The surface this nanobody covered was a short helix and the neighboring loops of a pentapeptide repeat-containing protein from Fischerella. All structures and binding outcomes here were predicted from computer models, and none was measured.

Target sequence: MDADLIFANFTGADITKADLRGATLNETIWINALVNKCEFGEGIGLSNQQRQYLLLGGVIFSSSKLD

Starting nanobody: QVQLVESGGGLVQAGGSLRLSCAASGNLSNVYAYGWYRQTPGSQRELVATIQNLDKPDAGNTNYVDSVKGRFTISGDNAKNTVYLQMSSLKPEDTAVYYCNLVKPDLVLLEPDFYWGQGTQVTVSS

Co-folded model of the target and the binder:
Amino acid sequence: MDADLIFANFTGADITKADLRGATLNETIWINALVNKCEFGEGIGLSNQQRQYLLLGGVIFSSSKLD
Amino acid sequence: QVQLVESGGGLVQAGGSLRLSCAASGNLSNVYAYGWYRQTPGSQRELVATIQNLDKPDAGNTNYVDSVKGRFTISGDNAKNTVYLQMSSLKPEDTAVYYCNLVKPDLVLLEPDFYWGQGTQVTVSS
Repeated sequence: MDADLIFANFTGADITKADLRGATLNETIWINALVNKCEFGEGIGLSNQQRQYLLLGGVIFSSSKLD
Repeated sequence: QVQLVESGGGLVQAGGSLRLSCAASGNLSNVYAYGWYRQTPGSQRELVATIQNLDKPDAGNTNYVDSVKGRFTISGDNAKNTVYLQMSSLKPEDTAVYYCNLVKPDLVLLEPDFYWGQGTQVTVSS
């Protein structure tokens, strides 16, 4: 079962190397979150701006761009 | 408020090396991360490498796209606010305009603010 994290606020949270593949991430907040090496899979529900922010933070997406 | 200036691009033969530099200036408080991207004509910019802490270039704070792993190294000099991309074993498919960027969170709007340099051309001949 994939996690439903809609509306979750990760401001300043440390979730380095966490596995969020398949999670639903609509309306999430990631300001200053430590996300290095987290696996987000497709990043369901993330905007393009959020994807670019998280990519610079070290998130791994399984999209065709990086794999 | 933030300025980025890339340098170090040029023409190099396949198998060769180049070192790109990205000097940042302006208000650099609370920078979340730096990155190197590249773009060929007709394509979207693609991520090449990221660094989240200029004082720890070889810790778990650096990331690379698979096509450059083992060949490119991102690093930084926090005293100079400069990010580097050491490129080795260059291939013709590495030919692109290389862009440095950084992102800062806007704590009022709760949105990321991205800042980009103007880019530097890298051309790898066969």

Numbering runs sequentially along each chain, not by an antibody scheme. At the start, the binder's Ala33, Tyr37, Thr50, Val103 and Phe114 surrounded the target's helical Leu56, while its Tyr32, Val103, Pro112 and Phe114 met the target's Tyr53. Every mutation was made in the binder, on the parent sequence, meaning the best design so far.

Tyr32→Phe/Gln52→Ser/Asn101→Trp probably left the binder holding the target far less tightly. The parent's Tyr32 and Gln52 had hydrogen-bonded to the target backbone at Ala33 and Leu56, respectively. Serine may have been too short, or tryptophan too bulky beside target Leu56, but no reliable pose emerged to settle it.

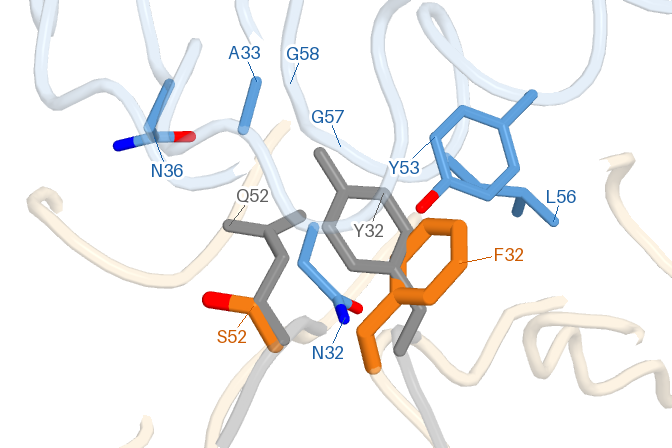
Tyr32→Phe/Gln52→Ser overlaid on the parent's pose near target Ala33, Tyr53 and Leu56, with old side chains gray, new ones orange and target residues blue. Throughout, dashed lines are the polar contacts of just the one model drawn; the discussion ignores those that don't recur across predictions.

Applied to the parent sequence, Tyr34→Pro/Thr50→Tyr was predicted to disfavor binding strongly. Binder Thr50 had rested against target Leu56, which Tyr34 only grazed. The mutant's placement was uncertain; a large ring could have crowded the leucine, and proline could have distorted the binder's strand.

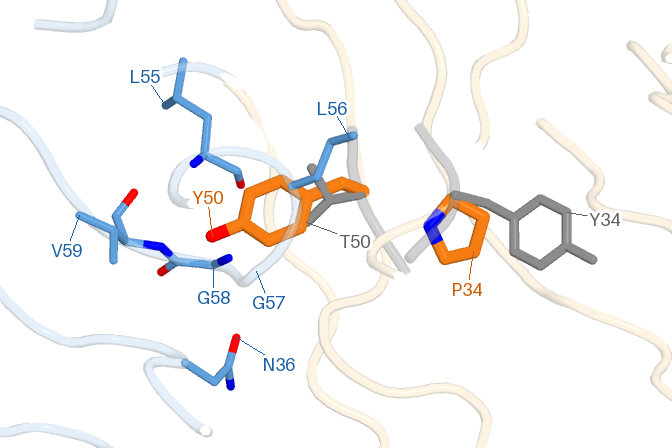
Tyr34→Pro/Thr50→Tyr overlaid on the parent's pose near target Leu55, Leu56 and Gly57.

Against the target, the Tyr32→Trp/Thr50→Tyr/Gln52→Asn/Asn101→Met mutant performed far worse than the parent in the model. It enlarged two side chains beside target Leu56 and shortened the glutamine that reached that residue's backbone. Crowding was plausible, though no dependable complex showed it.

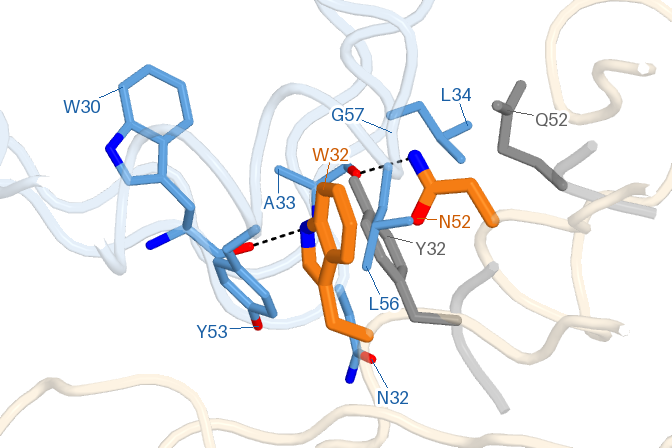
Tyr32→Trp/Gln52→Asn near target Asn32, Tyr53 and Leu56.

Thr50→Leu/Gln52→Thr/Pro105→Tyr/Leu107→Asn was expected to loosen binding greatly. Besides altering two partners of target Leu56, it removed the CDR3 proline lying against target Ile31. Proline restricts a loop's backbone, so shape as well as contact may have suffered; the pose was unresolved.

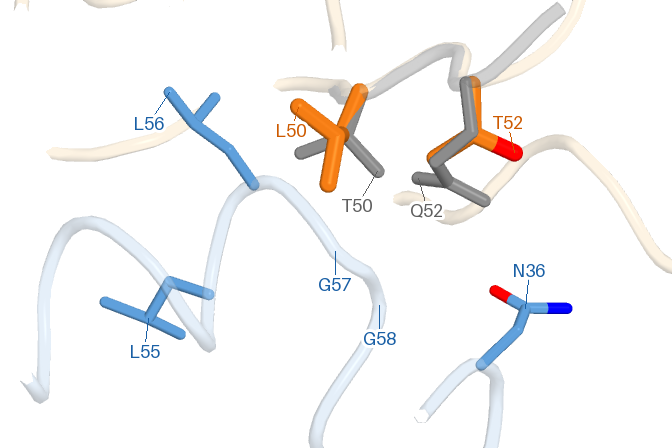
Thr50→Leu/Gln52→Thr overlaid on the parent's pose near target Leu56 and Gly57.

In the parent sequence, Gln52→Met/Pro105→His/Phe114→Gln heavily disfavored predicted binding. Binder Phe114 had spanned the target helix, touching Gln49, Gln52, Tyr53 and Leu56. Glutamine lacks that broad nonpolar face, and methionine lacks glutamine's hydrogen-bonding amide. Either loss might explain why the model could not place the mutant.

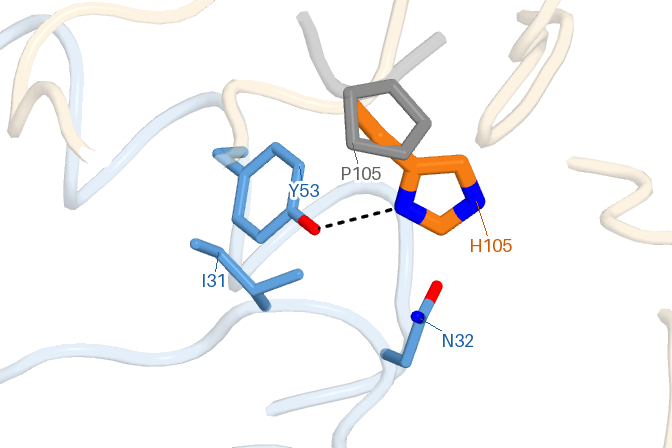
Pro105→His near target Ile31, Asn32 and Tyr53.

The Tyr32→Ile/Tyr34→Leu/Gly35→Arg mutant fared far worse computationally, with no trustworthy pose. Binder Tyr32 had lain against target Asn32, Tyr53 and Gly57, and Gly35 sat at the edge of target Leu56. Losing the ring, or forcing a long charged chain into a glycine's space, could have been costly.

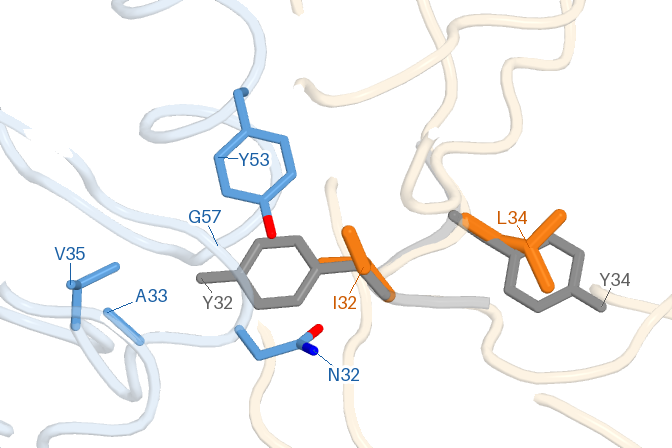
Tyr32→Ile/Tyr34→Leu overlaid on the parent's pose near target Asn32, Ala33 and Tyr53.

Most likely, Tyr32→Ser/Ala33→Val/Thr50→Asp/Pro112→Ile made binding much weaker. It stripped a ring from beside target Tyr53 and put extra bulk and a charge at positions facing target Leu56. Burying a carboxylate against leucine is generally expensive, although the model gave no firm arrangement to inspect.

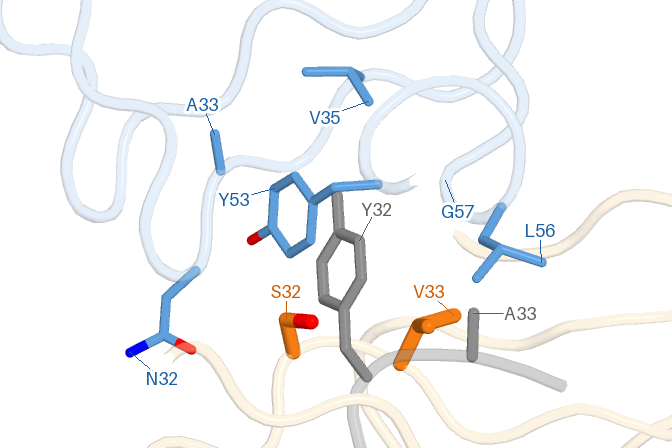
Tyr32→Ser/Ala33→Val near target Tyr53, Leu56 and Gly57.

Introduced into the parent, Tyr32→Phe/Glu111→Asp/Phe114→Ala was computed to impair binding severely, leaving the pose in doubt. Binder Glu111 had only brushed target Ile31, and position 32 kept its ring. Suspicion therefore fell on Ala114, whose methyl group could hardly cover the helix as phenylalanine had.

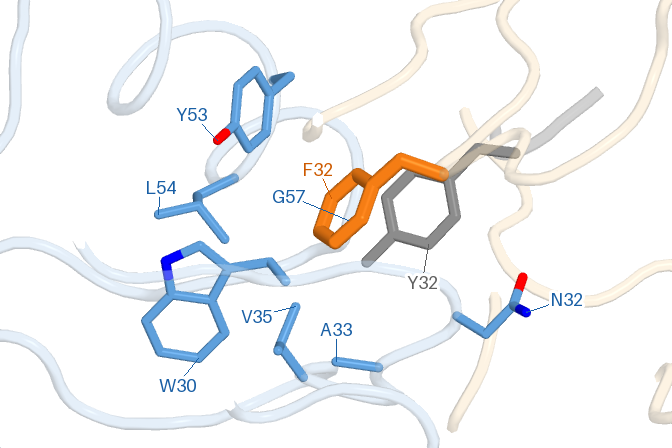
Tyr32→Phe near target Ala33, Tyr53 and Gly57.

The Tyr32→Arg/Tyr34→Arg/Thr50→Leu mutant was predicted to perform far below the parent. Two positive charges replaced rings near the uncharged target Tyr53 and Leu56, perhaps without partners to offset their burial. As with the earlier substitutions of binder Thr50, no credible pose remained.

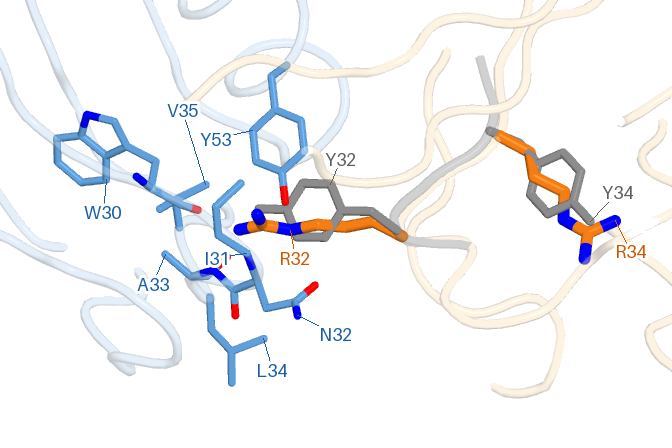
Tyr32→Arg/Tyr34→Arg overlaid on the parent's pose near target Asn32, Ala33 and Tyr53.

Asn101→Asp/Pro105→Ala/Leu110→Gln/Phe114→Gly probably weakened the binder's hold drastically. It deleted the ring across the target helix and trimmed nonpolar surface facing target Ile31. CDR3 may also have become floppier, though the uncertain model could not separate these effects.

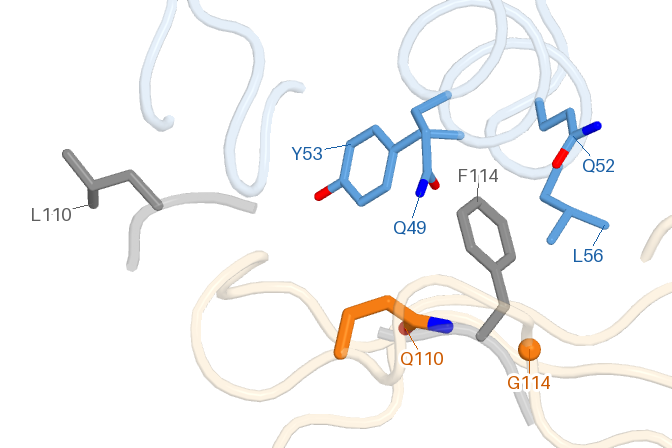
Leu110→Gln/Phe114→Gly overlaid on the parent's pose near target Gln49, Gln52, Tyr53 and Leu56.

Applied to the parent sequence, Leu109→Gly/Pro112→Phe was roughly binding-neutral in the prediction and was not kept. Binder Phe112 retained proline's contacts with target Gln49 and Tyr53, added Gln50, and formed a backbone hydrogen bond to Gln49. Gly109 skimmed target Ile29 and Ile31. Hydrogen bonds appeared at target Asn36, Lys37 and Gly58, but the binder's Gln52 lost its bond to target Leu56 and its Pro105 left target Ile31. Gains and losses apparently canceled.

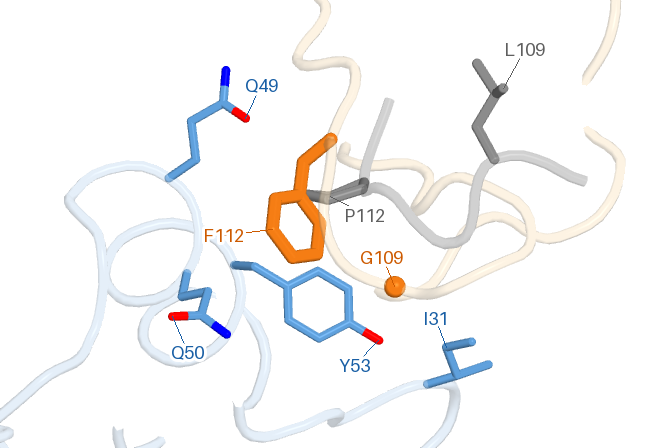
Leu109→Gly/Pro112→Phe near target Ile31, Gln49, Gln50 and Tyr53.

The Leu110→Val/Phe114→Met mutant did far worse than the parent in the model and found no convincing pose. Since binder Leu110 had scarcely touched target Ile31, Phe114 was the likelier loss. Methionine is also large and nonpolar, which suggested that the helix favored a flat ring there.

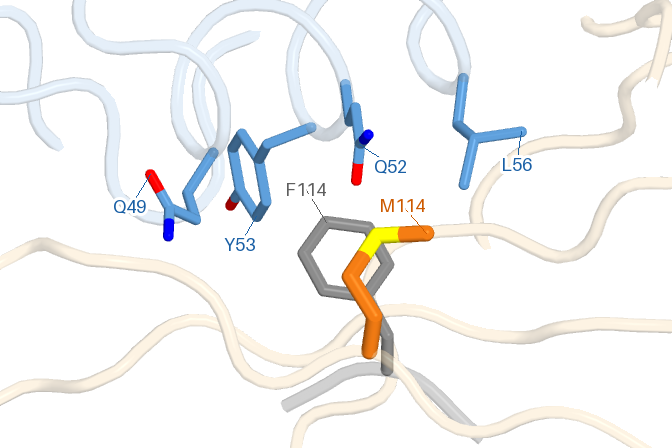
Phe114→Met near target Gln49, Gln52, Tyr53 and Leu56.

In all likelihood, Asn101→Val/Val103→Leu/Pro105→Leu left binding much looser. Binder Val103 had nestled against target Tyr53 and Leu56, where leucine may have been too long. The mutant could not be placed reliably, despite its added hydrophobic surface.

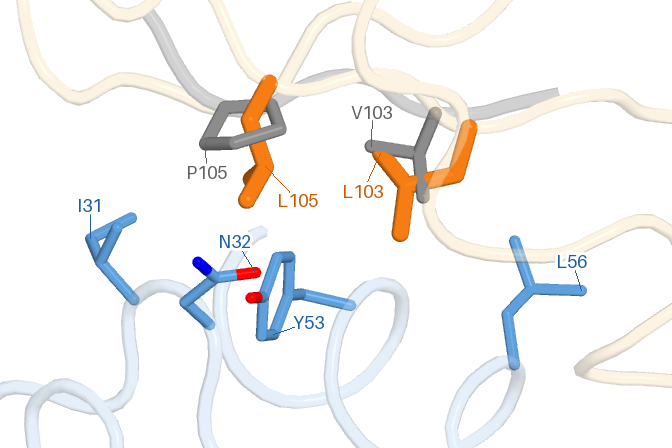
Val103→Leu/Pro105→Leu near target Ile31, Tyr53 and Leu56.

On the parent sequence, Tyr34→Asn/Gln52→Asp/Leu107→Thr/Leu110→Trp plainly disfavored modeled binding. Binder Thr107 met target Ile31, and Trp110 covered both Ile29 and Ile31. However, binder Asp52 lost the hydrogen bond to the target's Leu56 backbone and only grazed Gly57. Aspartate is shorter than glutamine and cannot ordinarily donate to a backbone carbonyl, a loss that may have outweighed the new packing.

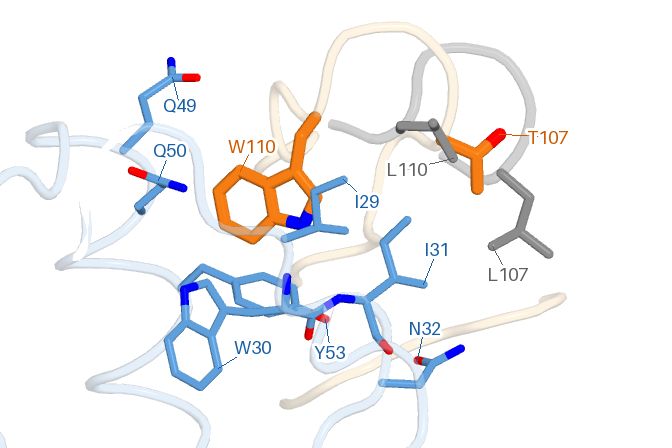
Leu107→Thr/Leu110→Trp near target Ile29 and Ile31.

The Thr50→His/Val103→Leu mutant was computed to perform far worse than the parent. Both mutations enlarged side chains already touching target Leu56. No secure pose resulted, consistent with a pocket that had little spare room.

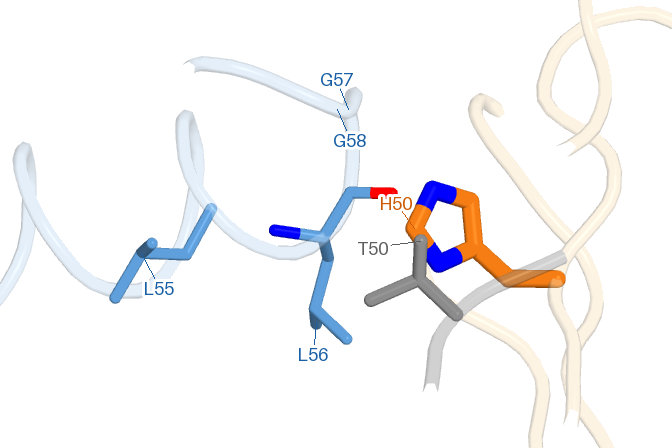
Thr50→His near target Leu55, Leu56 and Gly57.

Ala33→Gly/Tyr34→Ile/Pro112→Phe probably left the binder gripping more tightly, and this mutant became the parent sequence. Binder Phe112 again covered target Gln49, Gln50 and Tyr53, while Gly33 and Ile34 only brushed target Leu56. The framework gained packing and hydrogen bonds at target Leu66 but lost contact with target Leu55. Because Phe112 had also appeared in a neutral mutant, the smaller CDR1 residues may have helped the binder settle.

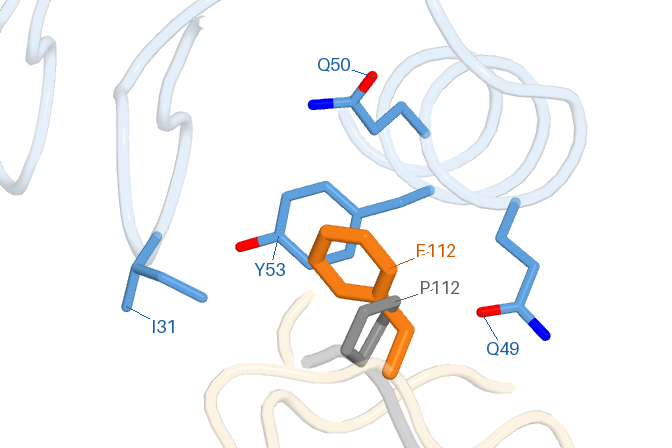
Pro112→Phe near target Gln49, Gln50 and Tyr53.

Applied to this new parent, Tyr32→Phe/Leu109→Gly favored predicted binding, and both mutations were carried forward. Without the hydroxyl, binder Phe32 lost the hydrogen bond to target Ala33 but packed among target Ala33, Val35, Tyr53, Leu54 and Gly57, a largely nonpolar site. Gly109 lightly touched the target around Ile29. The pose shifted, releasing target Leu66 and letting binder Gln52 hydrogen-bond to the target backbone at Ala33 and Val35. Earlier mutants containing Phe32 had fared poorly, so any benefit seemed to depend on the accompanying residues.

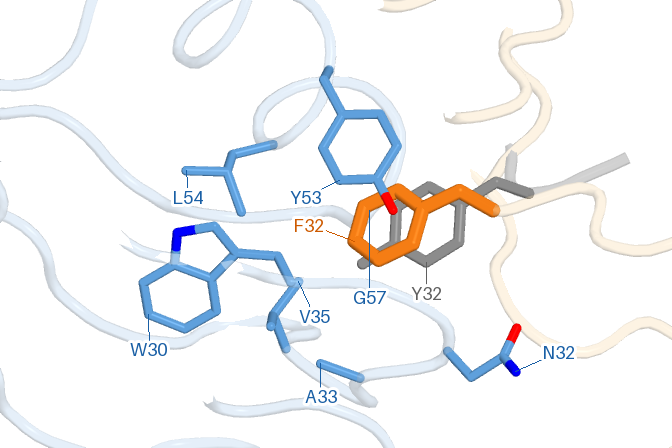
Tyr32→Phe near target Ala33, Val35, Tyr53 and Leu54.

The Phe32→Trp/Val108→Gly/Gly109→Arg/Phe112→Val mutant performed far worse than its parent in the prediction. Binder Trp32 touched many residues but no longer reached target Leu54, Val112 kept only target Tyr53, and positions 108 and 109 lost touch. The pose moved back toward target Leu66, and binder Gln52 lost both backbone bonds. The larger ring may have pried that region apart while valine uncovered the helix.

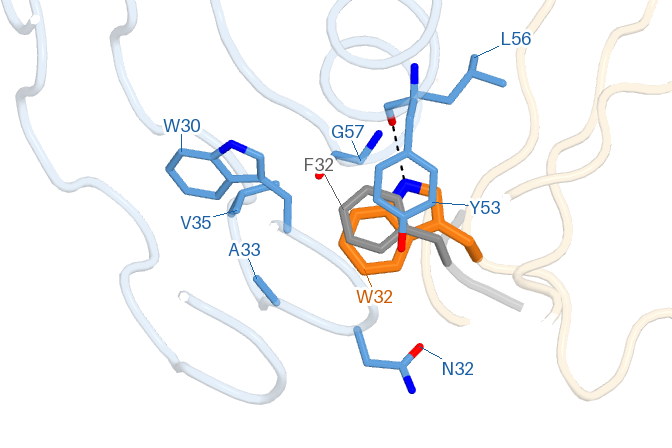
Phe32→Trp near target Asn32, Ala33, Val35 and Tyr53.

Pro57→Asn/Val103→Ala/Leu110→Lys/Asp113→Tyr was expected to tighten binding, and it replaced the parent sequence. Binder Ala103 still packed against target Tyr53 and Leu56, and Lys110 still lay on target Ile29, presumably through its hydrocarbon stem. Positions 57 and 113 made no stable contact before or after, so the contacts did not explain the gain.

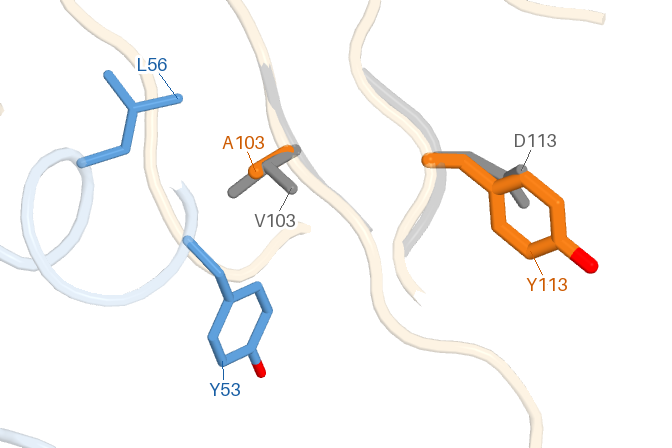
Val103→Ala/Asp113→Tyr near target Tyr53 and Leu56.

That mutant was the best design overall, with a confidently modeled interface and far better predicted binding than the start.

Final nanobody: QVQLVESGGGLVQAGGSLRLSCAASGNLSNVFGIGWYRQTPGSQRELVATIQNLDKNDAGNTNYVDSVKGRFTISGDNAKNTVYLQMSSLKPEDTAVYYCNLAKPDLVGKEFYFYWGQGTQVTVSS

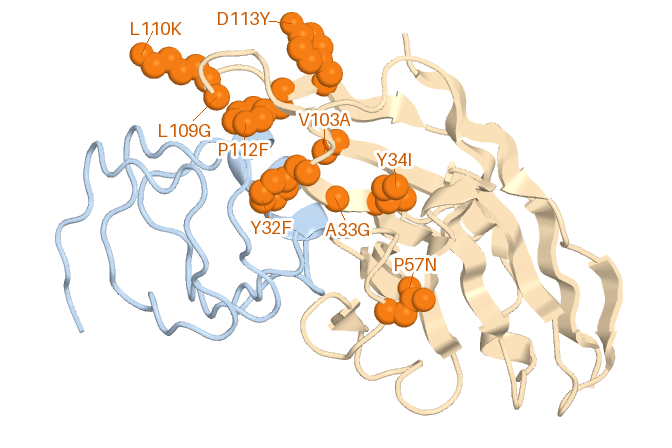
The whole final complex, with the target pale blue, the binder pale orange and side chains differing from the start as orange spheres.

The predictions favored a binder that surrounded target Tyr53 with phenylalanines: Phe32 reaching toward target Val35 and Leu54, and Phe112 and Phe114 lying along the helix. Target Leu56 suited compact neighbors, namely binder Thr50, Asn101 and Ala103. The target's loops took hydrogen bonds, from binder Gln52 at Ala33 and Val35 and from the backbone of binder Ala59, Gly60 and Thr62 around Asn36 and Lys37. Binder Pro105 and Lys110 covered target Ile31 and Ile29.

The models argued against bulk or charge around target Leu56, against tryptophan or nonaromatic residues at binder position 32, and against replacing the binder's Gln52, Pro105 or Phe114. Since mutations always came in groups, these preferences remained inferences about each position.